# Tuning a minibinder against a PepSY-like protein from Reichenbachiella

The starting design was a 94-residue helical minibinder that laid its first and third helices across an acidic face of its target, a putative beta-lactamase-inhibitor-like PepSY-like domain-containing protein from Reichenbachiella. All structures and binding effects described here were predicted from computer models, not measured.

Target sequence: MNKHLALLIIGLLVAWSPTLAQDIPQNRVPSVIVNRFKQDFPKAYDIEWKVKNNQYNVEFETGIFTDHEIWYDTTGEIIRHEEEISHNELPSPVTAKLDRDFNGFRIDDAKRITTSSTVDYSVELNSFTQEWKIIFDKNGEISTQIAD

Starting design: NVLEFAREVIRAVRRIFRLFRDSDDEDGDEEFEASVRRAALRTLRQNLREFRESLGGEDSEEFRRVRRLLIKAFYKRYRKFRRERRRHLRRRRQ

A model of the two together, with the target as the first chain:
């Protein structure tokens, strides 16, 4: 079978499928978590739930395709919230660091990462030869730098 | 409404990308990624043609605005697909 023909056929079938593997339905998520989520994000759409290691993960969108991802513990507390942001929402020390140390890279994605104790910024960078995922604090200090 | 249409189109595109994100069986990663992009783009184009027809077939400002929105959202999803697939392949090799 030609791989490209198989991709075309599978793509058509997937486009009509109501669910993909790896997600769990919302009725398998504790009501305390779902109620908290609906209260916080009443206009969320494209909501997808997953469970792993006693954490509940939700991916969703708000507004005009703004991506979100939240991890909840089993009691409904937010462990971590990742929210897509525009490049203009990055703190000045972060953009200064990017201009200084990563000249020649394009920003593919920028996210604000919020926990109970921290606000950090994740940046996906791309050049012709390298890709990086970098987590900054608000002062431009790097805590994580991973080759993609 | 128009926003709901746009959401359903991008949802279909996301499903295509998610299906192929975790595939281990392709050698030339750039060619595979491009073939997945082409398949998903055909889905986008078909939906845009149907939307234009629903508006009377004209290249209206409403149609152009929605097309720009969907093309931007499509390539954002494609870039995410590439990053996630490359991370998946690295984990499998380790």
């Amino acid at each position: 079978m030609n791989k490209h023909l198989a991709l075309l056929i599978i793509g058509l079938l997937v486009a009509w499928s109501p669910t993909l593997a790896q997600d769990i339905p919302q009725n398998r998520v504790p009501s305390v978590i779902v109620n908290r989520f609906k209260q916080d994000f009443p206009k969320a759409y494209d909501i997808e739930w997953k469970v792993k290691n006693n954490q509940y993960n939700v991916e969703f969108e708000t507004g005009i395709f703004t991506d979100h991802e939240i991890w909840y513990d089993t009691t409904g507390e937010i462990i971590r919230h990742e929210e897509e942001i525009s490049h203009n929402e990055l703190p000045s020390p972060v953009t200064a660091k990017l201009d200084r140390d990563f000249n020649g890279f394009r920003i593919d994605d920028a996210k604000r990462i919020t926990t109970s104790s921290t606000v950090d910024y994740s940046v996906e960078l791309n050049s012709f030869t390298q890709e990086w995922k970098i987590i900054f604090d608000k002062n431009g200090e790097i805590s994580t730098q991973i080759a993609d | 409404n128009v926003l709901e249409f746009a959401r359903e189109v991008i949802r279909a595109v996301r499903r295509i990308f998610r299906l192929f994100r975790d595939s281990d069986d392709e050698d030339g990663d750039e060619e595979f990624e491009a073939s997945v992009r082409r398949a998903a783009l055909r889905t986008l184009r078909q939906n845009l043609r149907e939307f234009r027809e629903s508006l009377g077939g004209e290249d209206s400002e409403e149609f152009r605005r929605v097309r720009r929105l969907l093309i931007k959202a499509f390539y954002k999803r494609y870039r995410k697909f590439r990053r996630e697939r490359r991370r998946h392949l690295r984990r499998r090799r380790q």

Binder helix 1 met the target's Tyr45, Asp46 and Glu48, while helix 3 ran basic side chains along target carboxylates from Glu61 to Asp148. Both helices touched the target's Phe65.

Each candidate carried binder substitutions and was compared with the template, the best design up to that point. Residues belong to the binder unless marked as the target's.

## Alanine 73 to leucine, arginine 77 to glutamine, arginine 86 to aspartate

Following these substitutions, predicted binding was reduced, and the starting design remained the template. No reliable pose emerged. Ala73 had rested against target Phe65, Arg77 had paired with target Glu61 and Asp67, and Arg86 with target Glu131. Crowding, lost attraction or repulsion between carboxylates could each have contributed.

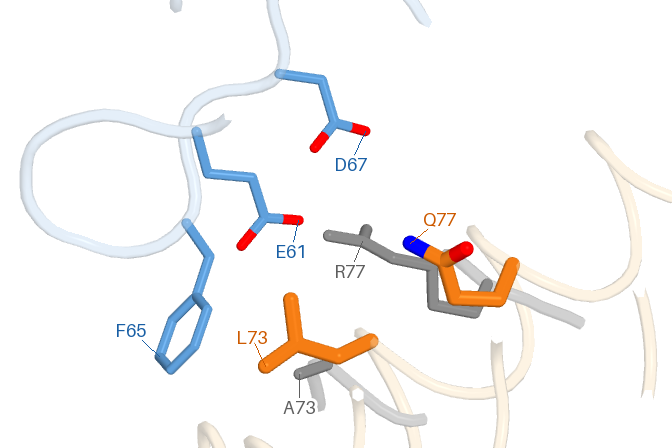
Arginine 77 to glutamine and alanine 73 to leucine near target Glu61, Phe65 and Asp67, with old side chains gray, new ones orange and target residues blue. Here and below, any dashes link polar atoms that lie close in one sampled model; a bond that most other predictions lack is treated as absent in the text.

## Arginine 7 to glutamine, arginine 11 to isoleucine, arginine 14 to lysine, tyrosine 78 to leucine

The predicted effect on binding was strongly favorable, and this candidate became the template. In a shifted pose, Gln7 stayed against target Tyr45 and added a hydrogen bond to the target's Gly63 backbone. Ile11 extended its position's contact from target Asp46 to Tyr45, plausibly because a nonpolar side chain suits that ring. Lys14 kept the salt bridge to target Asp46 and exchanged Glu48 for Glu61. Position 78 stayed off the interface, and no substitution could be credited alone.

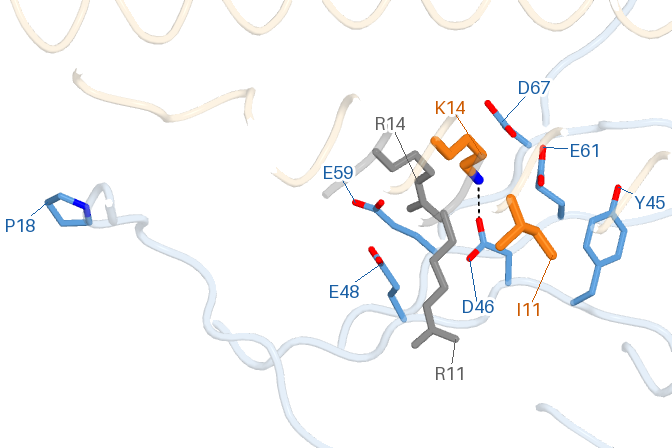
Arginine 14 to lysine and arginine 11 to isoleucine near target Tyr45, Asp46, Glu48 and Glu61.

## Glutamine 7 to leucine, arginine 18 to valine, leucine 69 to phenylalanine

This candidate ended up binding far worse in the model and was dropped. Leu7 still touched target Tyr45, but its side chain could not hydrogen-bond to Gly63. Val18 gave up salt bridges to target Asp46 and Glu48. Phe69 pressed more closely against target Ile64, but the pose moved and Arg77 lost its salt bridges. Added nonpolar contact apparently could not repay the polar losses.

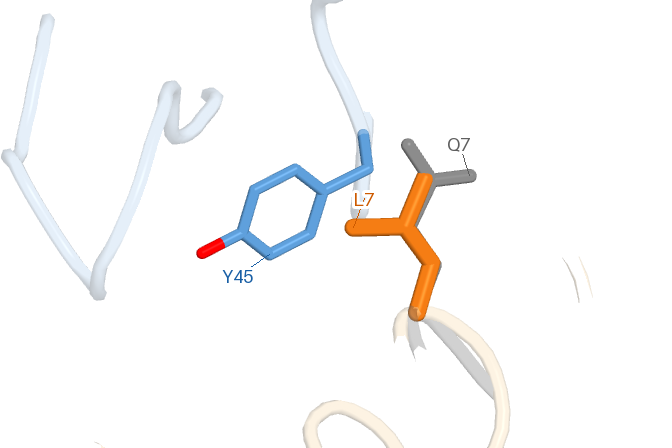
Glutamine 7 to leucine beside target Tyr45, with the old binder laid onto the new pose.

## Glycine 28 to serine, serine 35 to aspartate, alanine 73 to glycine

Here predicted binding was stronger than the template's, so all three substitutions were carried forward. Positions 28 and 35 had no lasting target contact before or after, and Gly73 only grazed target Phe65, which alanine had leaned against. The binder resettled, bringing Leu19 against target Val14, but the contacts did not clearly explain the gain.

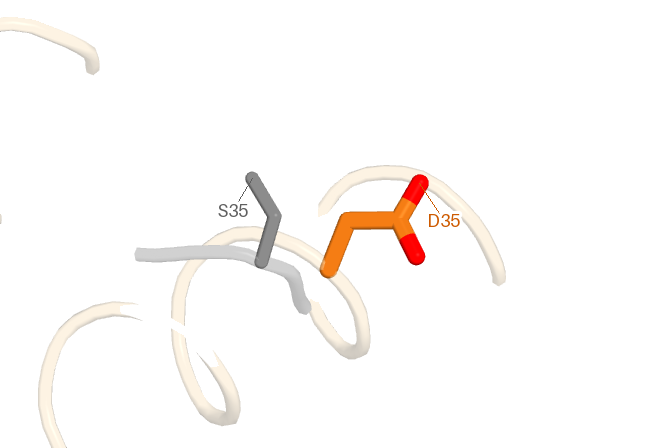
Serine 35 to aspartate, with no target residue close enough to draw.

## Isoleucine 10 to tyrosine

Following isoleucine 10 to tyrosine, predicted binding was enhanced, giving a new template. Isoleucine had touched target Phe65; tyrosine kept that contact, reached target Glu61 and hydrogen-bonded to target Asp67. A ring tipped with a hydroxyl seemed well suited to this border between aromatic and acidic surface. Lys76 and Lys80 also gained salt bridges, to target Asp67 and Asp109 respectively.

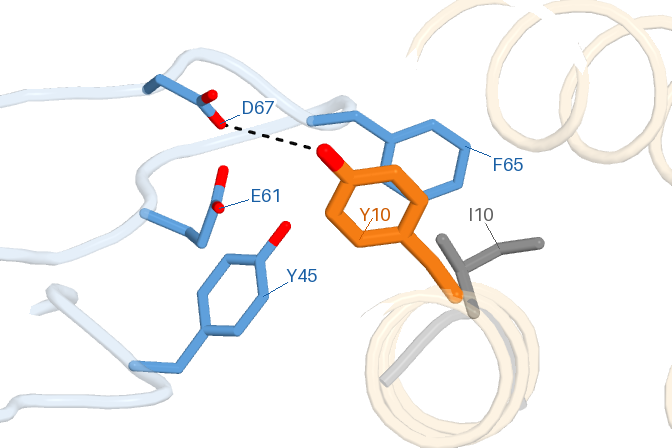
Isoleucine 10 to tyrosine among target Tyr45, Glu61, Phe65 and Asp67.

## Leucine 3 to phenylalanine, arginine 77 to histidine, arginine 83 to alanine

The computed effect on binding was unfavorable, and the template stood. Phe3 made firmer contact with target Ile64. However, the shorter, mostly neutral His77 lost the salt bridge to target Asp67, and Ala83 lost those to target Asp109 and Glu124. Removing charge opposite these acids probably outweighed the extra packing.

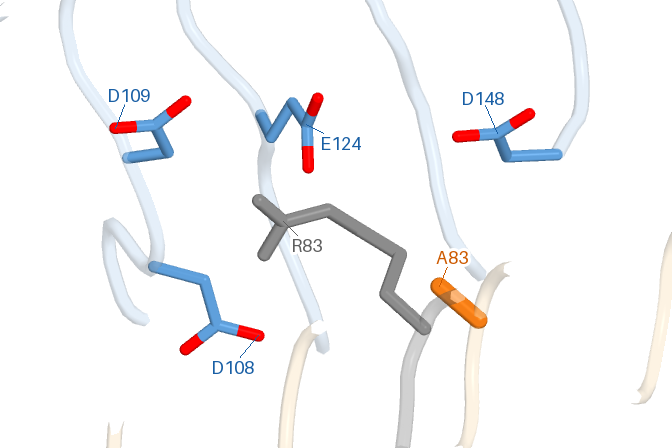
Arginine 83 to alanine near target Asp108, Asp109, Glu124 and Asp148.

## Valine 36 to glutamine, leucine 69 to alanine, lysine 76 to arginine, arginine 77 to lysine

This candidate was predicted to bind far worse and was set aside. Lys76 had hydrogen-bonded to the target's Phe65 backbone and paired with target Asp67 and Glu84. Lys77 took up those contacts as the pose shifted, while Arg76 kept Glu84 and reached the target's Ile64 backbone. Ala69 nearly lost touch with target Ile64, Tyr10 lost its hydrogen bond, and position 36 stayed clear of the target. Preserving charge had not preserved the fit.

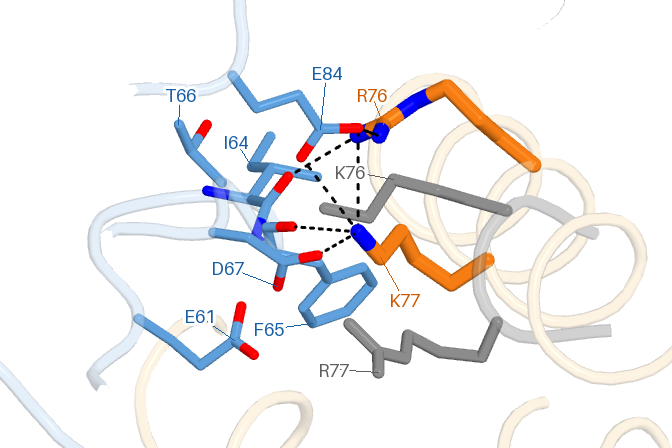
Lysine 76 to arginine and arginine 77 to lysine near target Ile64, Phe65, Asp67 and Glu84.

## Isoleucine 16 to valine, arginine 18 to lysine, lysine 76 to arginine

Modelled binding was weaker than that of the template, which was retained. Val16 lost a faint contact with target Val14, and Lys18 kept target Glu48 but lost Glu59. Arg76 held the target's Phe65 backbone without the salt bridges to Asp67 and Glu84, suggesting that lysine's compact tip fitted this site better.

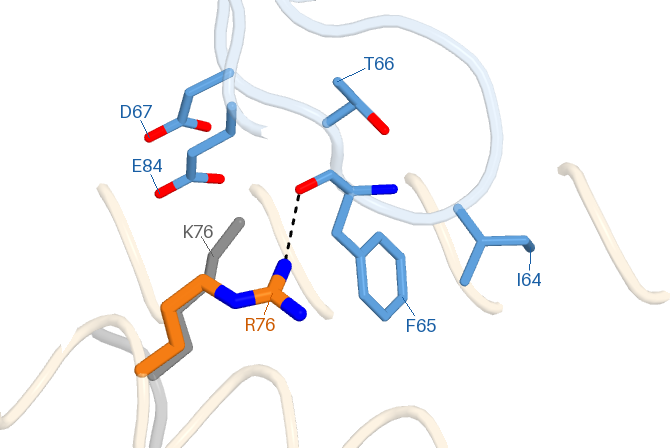
Lysine 76 to arginine near target Phe65, Asp67 and Glu84.

## Tyrosine 10 to methionine, isoleucine 16 to alanine, arginine 21 to glycine, aspartate 35 to glutamate

Following these substitutions, predicted binding fell sharply, and none was kept. Met10 touched target Phe65 but lost tyrosine's contacts with target Glu61 and Asp67. Ala16 and Gly21 shed marginal contacts, and position 35 had none to lose. Glycine may also have loosened helix 1, where Lys14 let go of target Glu61.

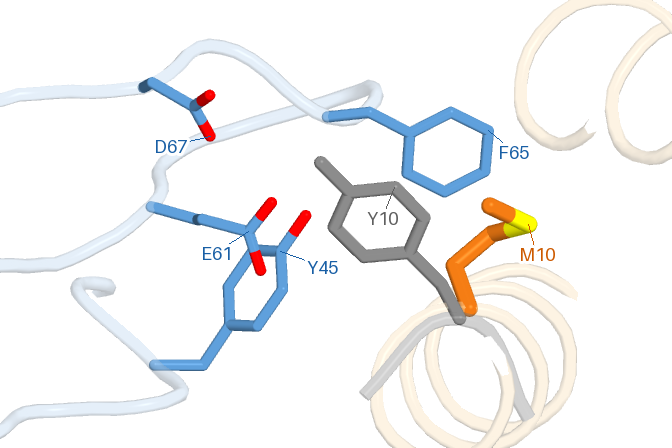
Tyrosine 10 to methionine near target Glu61, Phe65 and Asp67.

## Arginine 18 to valine, leucine 69 to arginine, arginine 87 to phenylalanine

The predicted effect was unfavorable, leaving the template unchanged. Arg69 maintained contact with target Ile64. Val18 surrendered salt bridges to target Glu48 and Glu59, and Phe87 those to target Glu124 and Asp148. Although Arg83 found new acidic partners, nonpolar replacements seemed poorly matched to these charged patches.

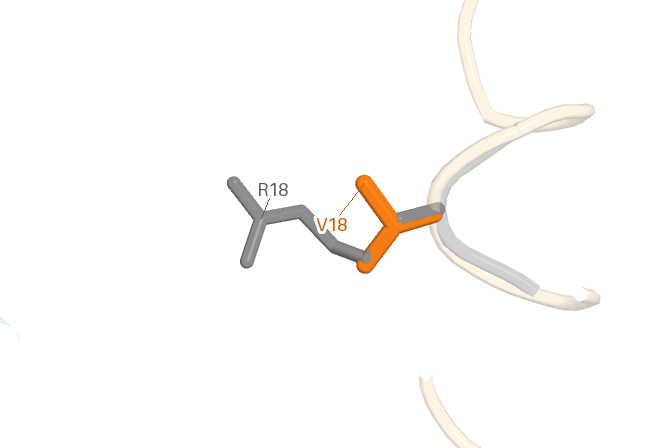
Arginine 18 to valine, with the old binder laid onto the new pose and no target residue close enough to draw.

## Aspartate 25 to proline, leucine 44 to isoleucine, isoleucine 71 to arginine

This candidate ended up binding better in the model and became the template. None of these positions held a lasting target contact before or after, so any effect was presumably indirect, perhaps through proline stiffening a loop. In the shifted pose, Arg83 lay against target Glu131 and hydrogen-bonded to the backbone of target Leu125 and Trp132. Tyr10 lost its hydrogen bond, which was therefore apparently dispensable.

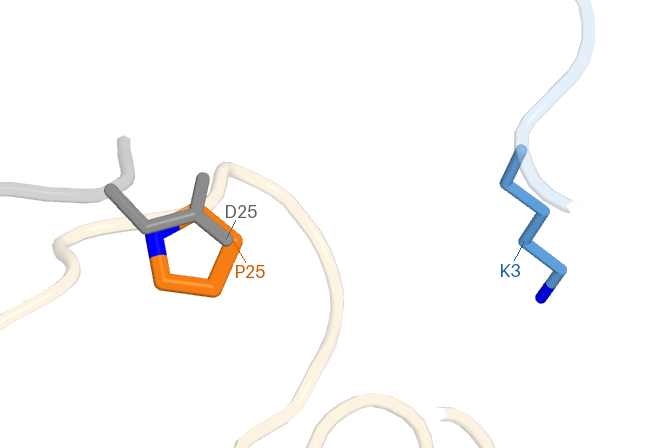
Aspartate 25 to proline near target Lys3.

## Glutamate 31 to tyrosine, leucine 69 to lysine, glycine 73 to aspartate

Predicted binding was much weaker than the template's, and the candidate was discarded. It could not be reliably placed on the target. Glu31 had been off the interface, but Leu69 had covered target Ile64 and Phe65, and Gly73 had skimmed Phe65. Charges beside this nonpolar patch may have been costly, particularly where a small residue had sat.

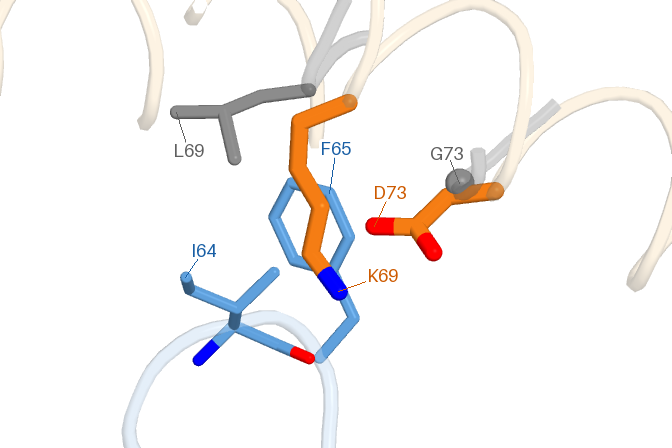
Leucine 69 to lysine and glycine 73 to aspartate near target Ile64 and Phe65, with the variant laid onto the earlier pose.

## Glutamine 7 to tyrosine, leucine 69 to phenylalanine, arginine 86 to isoleucine

Following these substitutions, computed binding was greatly reduced, and the template stayed. Tyr7 preserved glutamine's contacts with target Tyr45 and Gly63. Phe69 kept target Phe65 but lost Ile64, and Ile86 could not salt-bridge to target Glu131. Arg83 also lost its hold on target Asp108, Leu125 and Glu131, so the damage may have spread along helix 3.

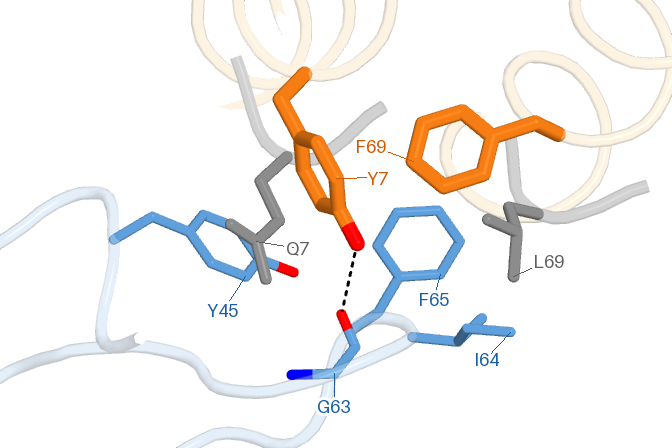
Glutamine 7 to tyrosine and leucine 69 to phenylalanine near target Tyr45, Gly63, Ile64 and Phe65.

## Alanine 39 to isoleucine, arginine 79 to leucine, arginine 83 to asparagine

The modelled effect on binding was strongly unfavorable, and nothing was carried forward. Ile39 gained closer contact with target Leu7, but Leu79 lost the hydrogen bond to the target's Asp108 backbone. Asn83, short and neutral, abandoned salt bridges to target Asp108, Glu124 and Asp148, along with arginine's backbone hydrogen bonds. Losing that network was the likeliest cause.

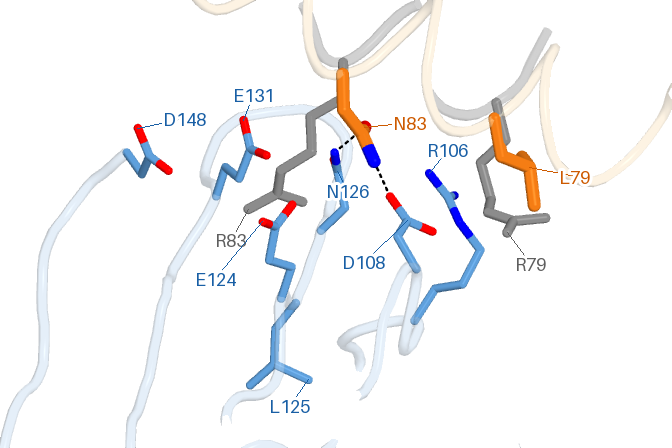
Arginine 83 to asparagine and arginine 79 to leucine near target Asp108, Glu124, Glu131 and Asp148.

## Lysine 14 to asparagine

With lysine 14 to asparagine, the binder was predicted to bind worse, so lysine stayed. It had bridged target Asp46 and Glu61, whereas asparagine only hydrogen-bonded to Asp46. Arg15 and Arg77 lost salt bridges too. This isolated substitution suggested that the site needed positive charge, reach or both.

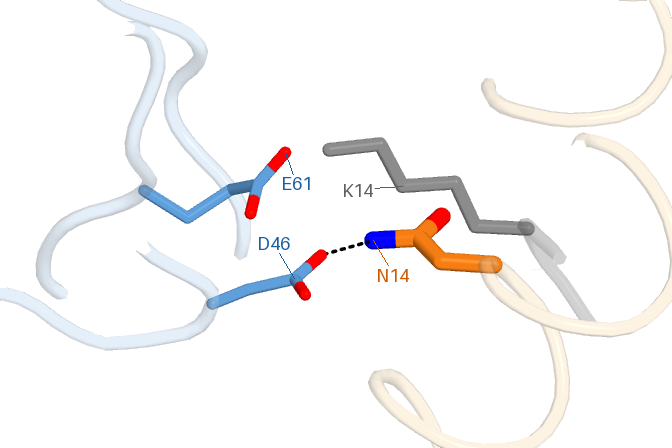
Lysine 14 to asparagine beside target Asp46 and Glu61.

## Tyrosine 10 to isoleucine, phenylalanine 20 to tyrosine, arginine 77 to asparagine, arginine 79 to alanine

This candidate's predicted binding was weaker than the template's, and it was dropped. Ile10 kept target Phe65 but lost Glu61. Tyr20 left the nonpolar target residues Leu7 and Ile10, which phenylalanine had touched. Asn77 lost salt bridges to target Glu61 and Asp67, and Ala79 released target Asp108. The cost could not be assigned to any one loss.

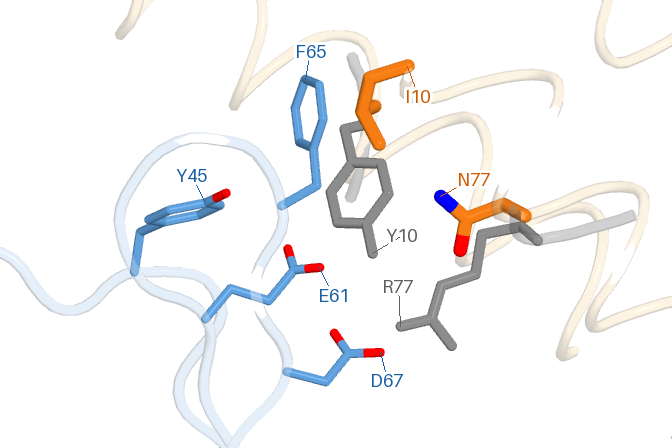
Tyrosine 10 to isoleucine and arginine 77 to asparagine near target Glu61, Phe65 and Asp67.

## Arginine 77 to tyrosine, lysine 80 to leucine, arginine 86 to serine

Following these substitutions, predicted binding dropped steeply, and the template was kept. No trustworthy pose was found. The original residues had together paired with target Glu61, Asp67, Asp109 and Glu131, so neutralizing them probably removed much of helix 3's attraction to the target.

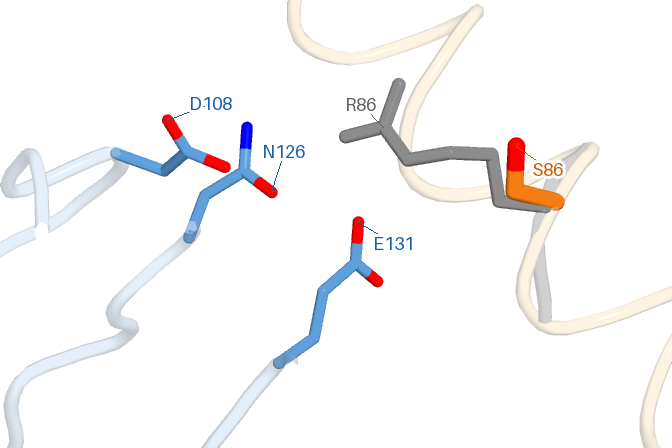
Arginine 86 to serine near target Asp108, Asn126 and Glu131, with the variant laid onto the earlier pose.

## Tyrosine 10 to isoleucine, glutamate 26 to arginine, aspartate 35 to glutamate, arginine 79 to alanine

The predicted effect on binding was roughly neutral, and the template stood. Ile10 again lost target Glu61, and Arg26 stayed off the interface. Glu35 lost the contacts that Asp35 had by now formed with target Lys3 and Leu7. Ala79 released target Asp108, while Arg83 moved against it. Since the substitutions at 10 and 79 were tolerated here, their earlier companions at 20 and 77 became likelier causes of that candidate's decline, though compensation here remained possible.

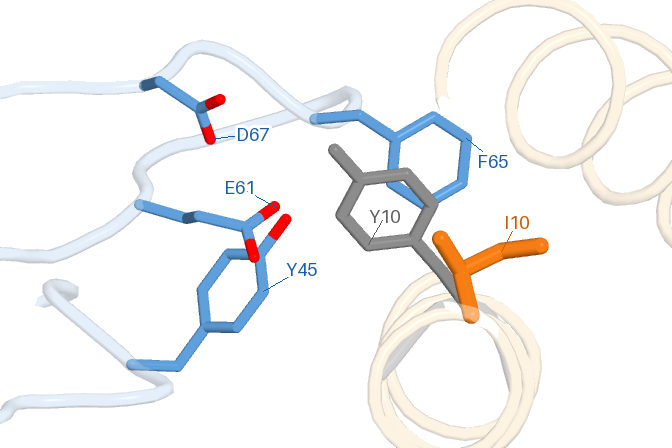
Tyrosine 10 to isoleucine near target Tyr45, Glu61, Phe65 and Asp67.

## The final design and what the target wants

The best design was the template that acquired Pro25, Ile44 and Arg71, on top of Gln7, Tyr10, Ile11, Lys14, Ser28, Asp35, Gly73 and Leu78. It was predicted to bind far better than the starting design, with a confidently modelled interface.

Final design: NVLEFAQEVYIAVKRIFRLFRDSDPEDSDEEFEADVRRAALRTIRQNLREFRESLGGEDSEEFRRVRRLLRKGFYKRLRKFRRERRRHLRRRRQ

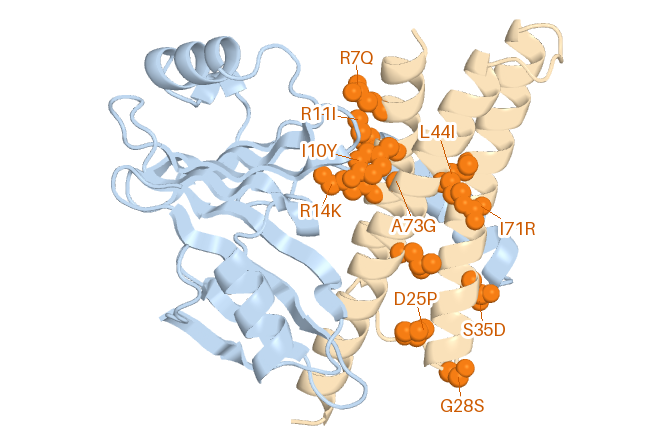
The final complex, with the target pale blue, the binder pale orange and side chains that differ from the start as orange spheres.

The predictions favored long, positive side chains facing the target's acids. On helix 1, these were Lys14 between target Asp46 and Glu61, and Arg18 at target Glu48. On helix 3, they were Lys76, Arg77 and Lys80 around target Asp67, and Arg83, Arg86 and Arg87 toward target Glu124, Glu131 and Asp148.

Around the target's Tyr45 and Gly63 to Phe65 loop, the predictions favored a hydrogen-bonding Gln7, a nonpolar Ile11 and Leu69, and a tiny residue at 73. Tyr10 helped when introduced alone, although isoleucine was later tolerated in combination.

The predictions argued against neutralizing those basic positions, replacing Lys76 with arginine, or putting bulk or charge at 73. Only position 14 was isolated among the losses, so the other cautions rested on substitutions made together.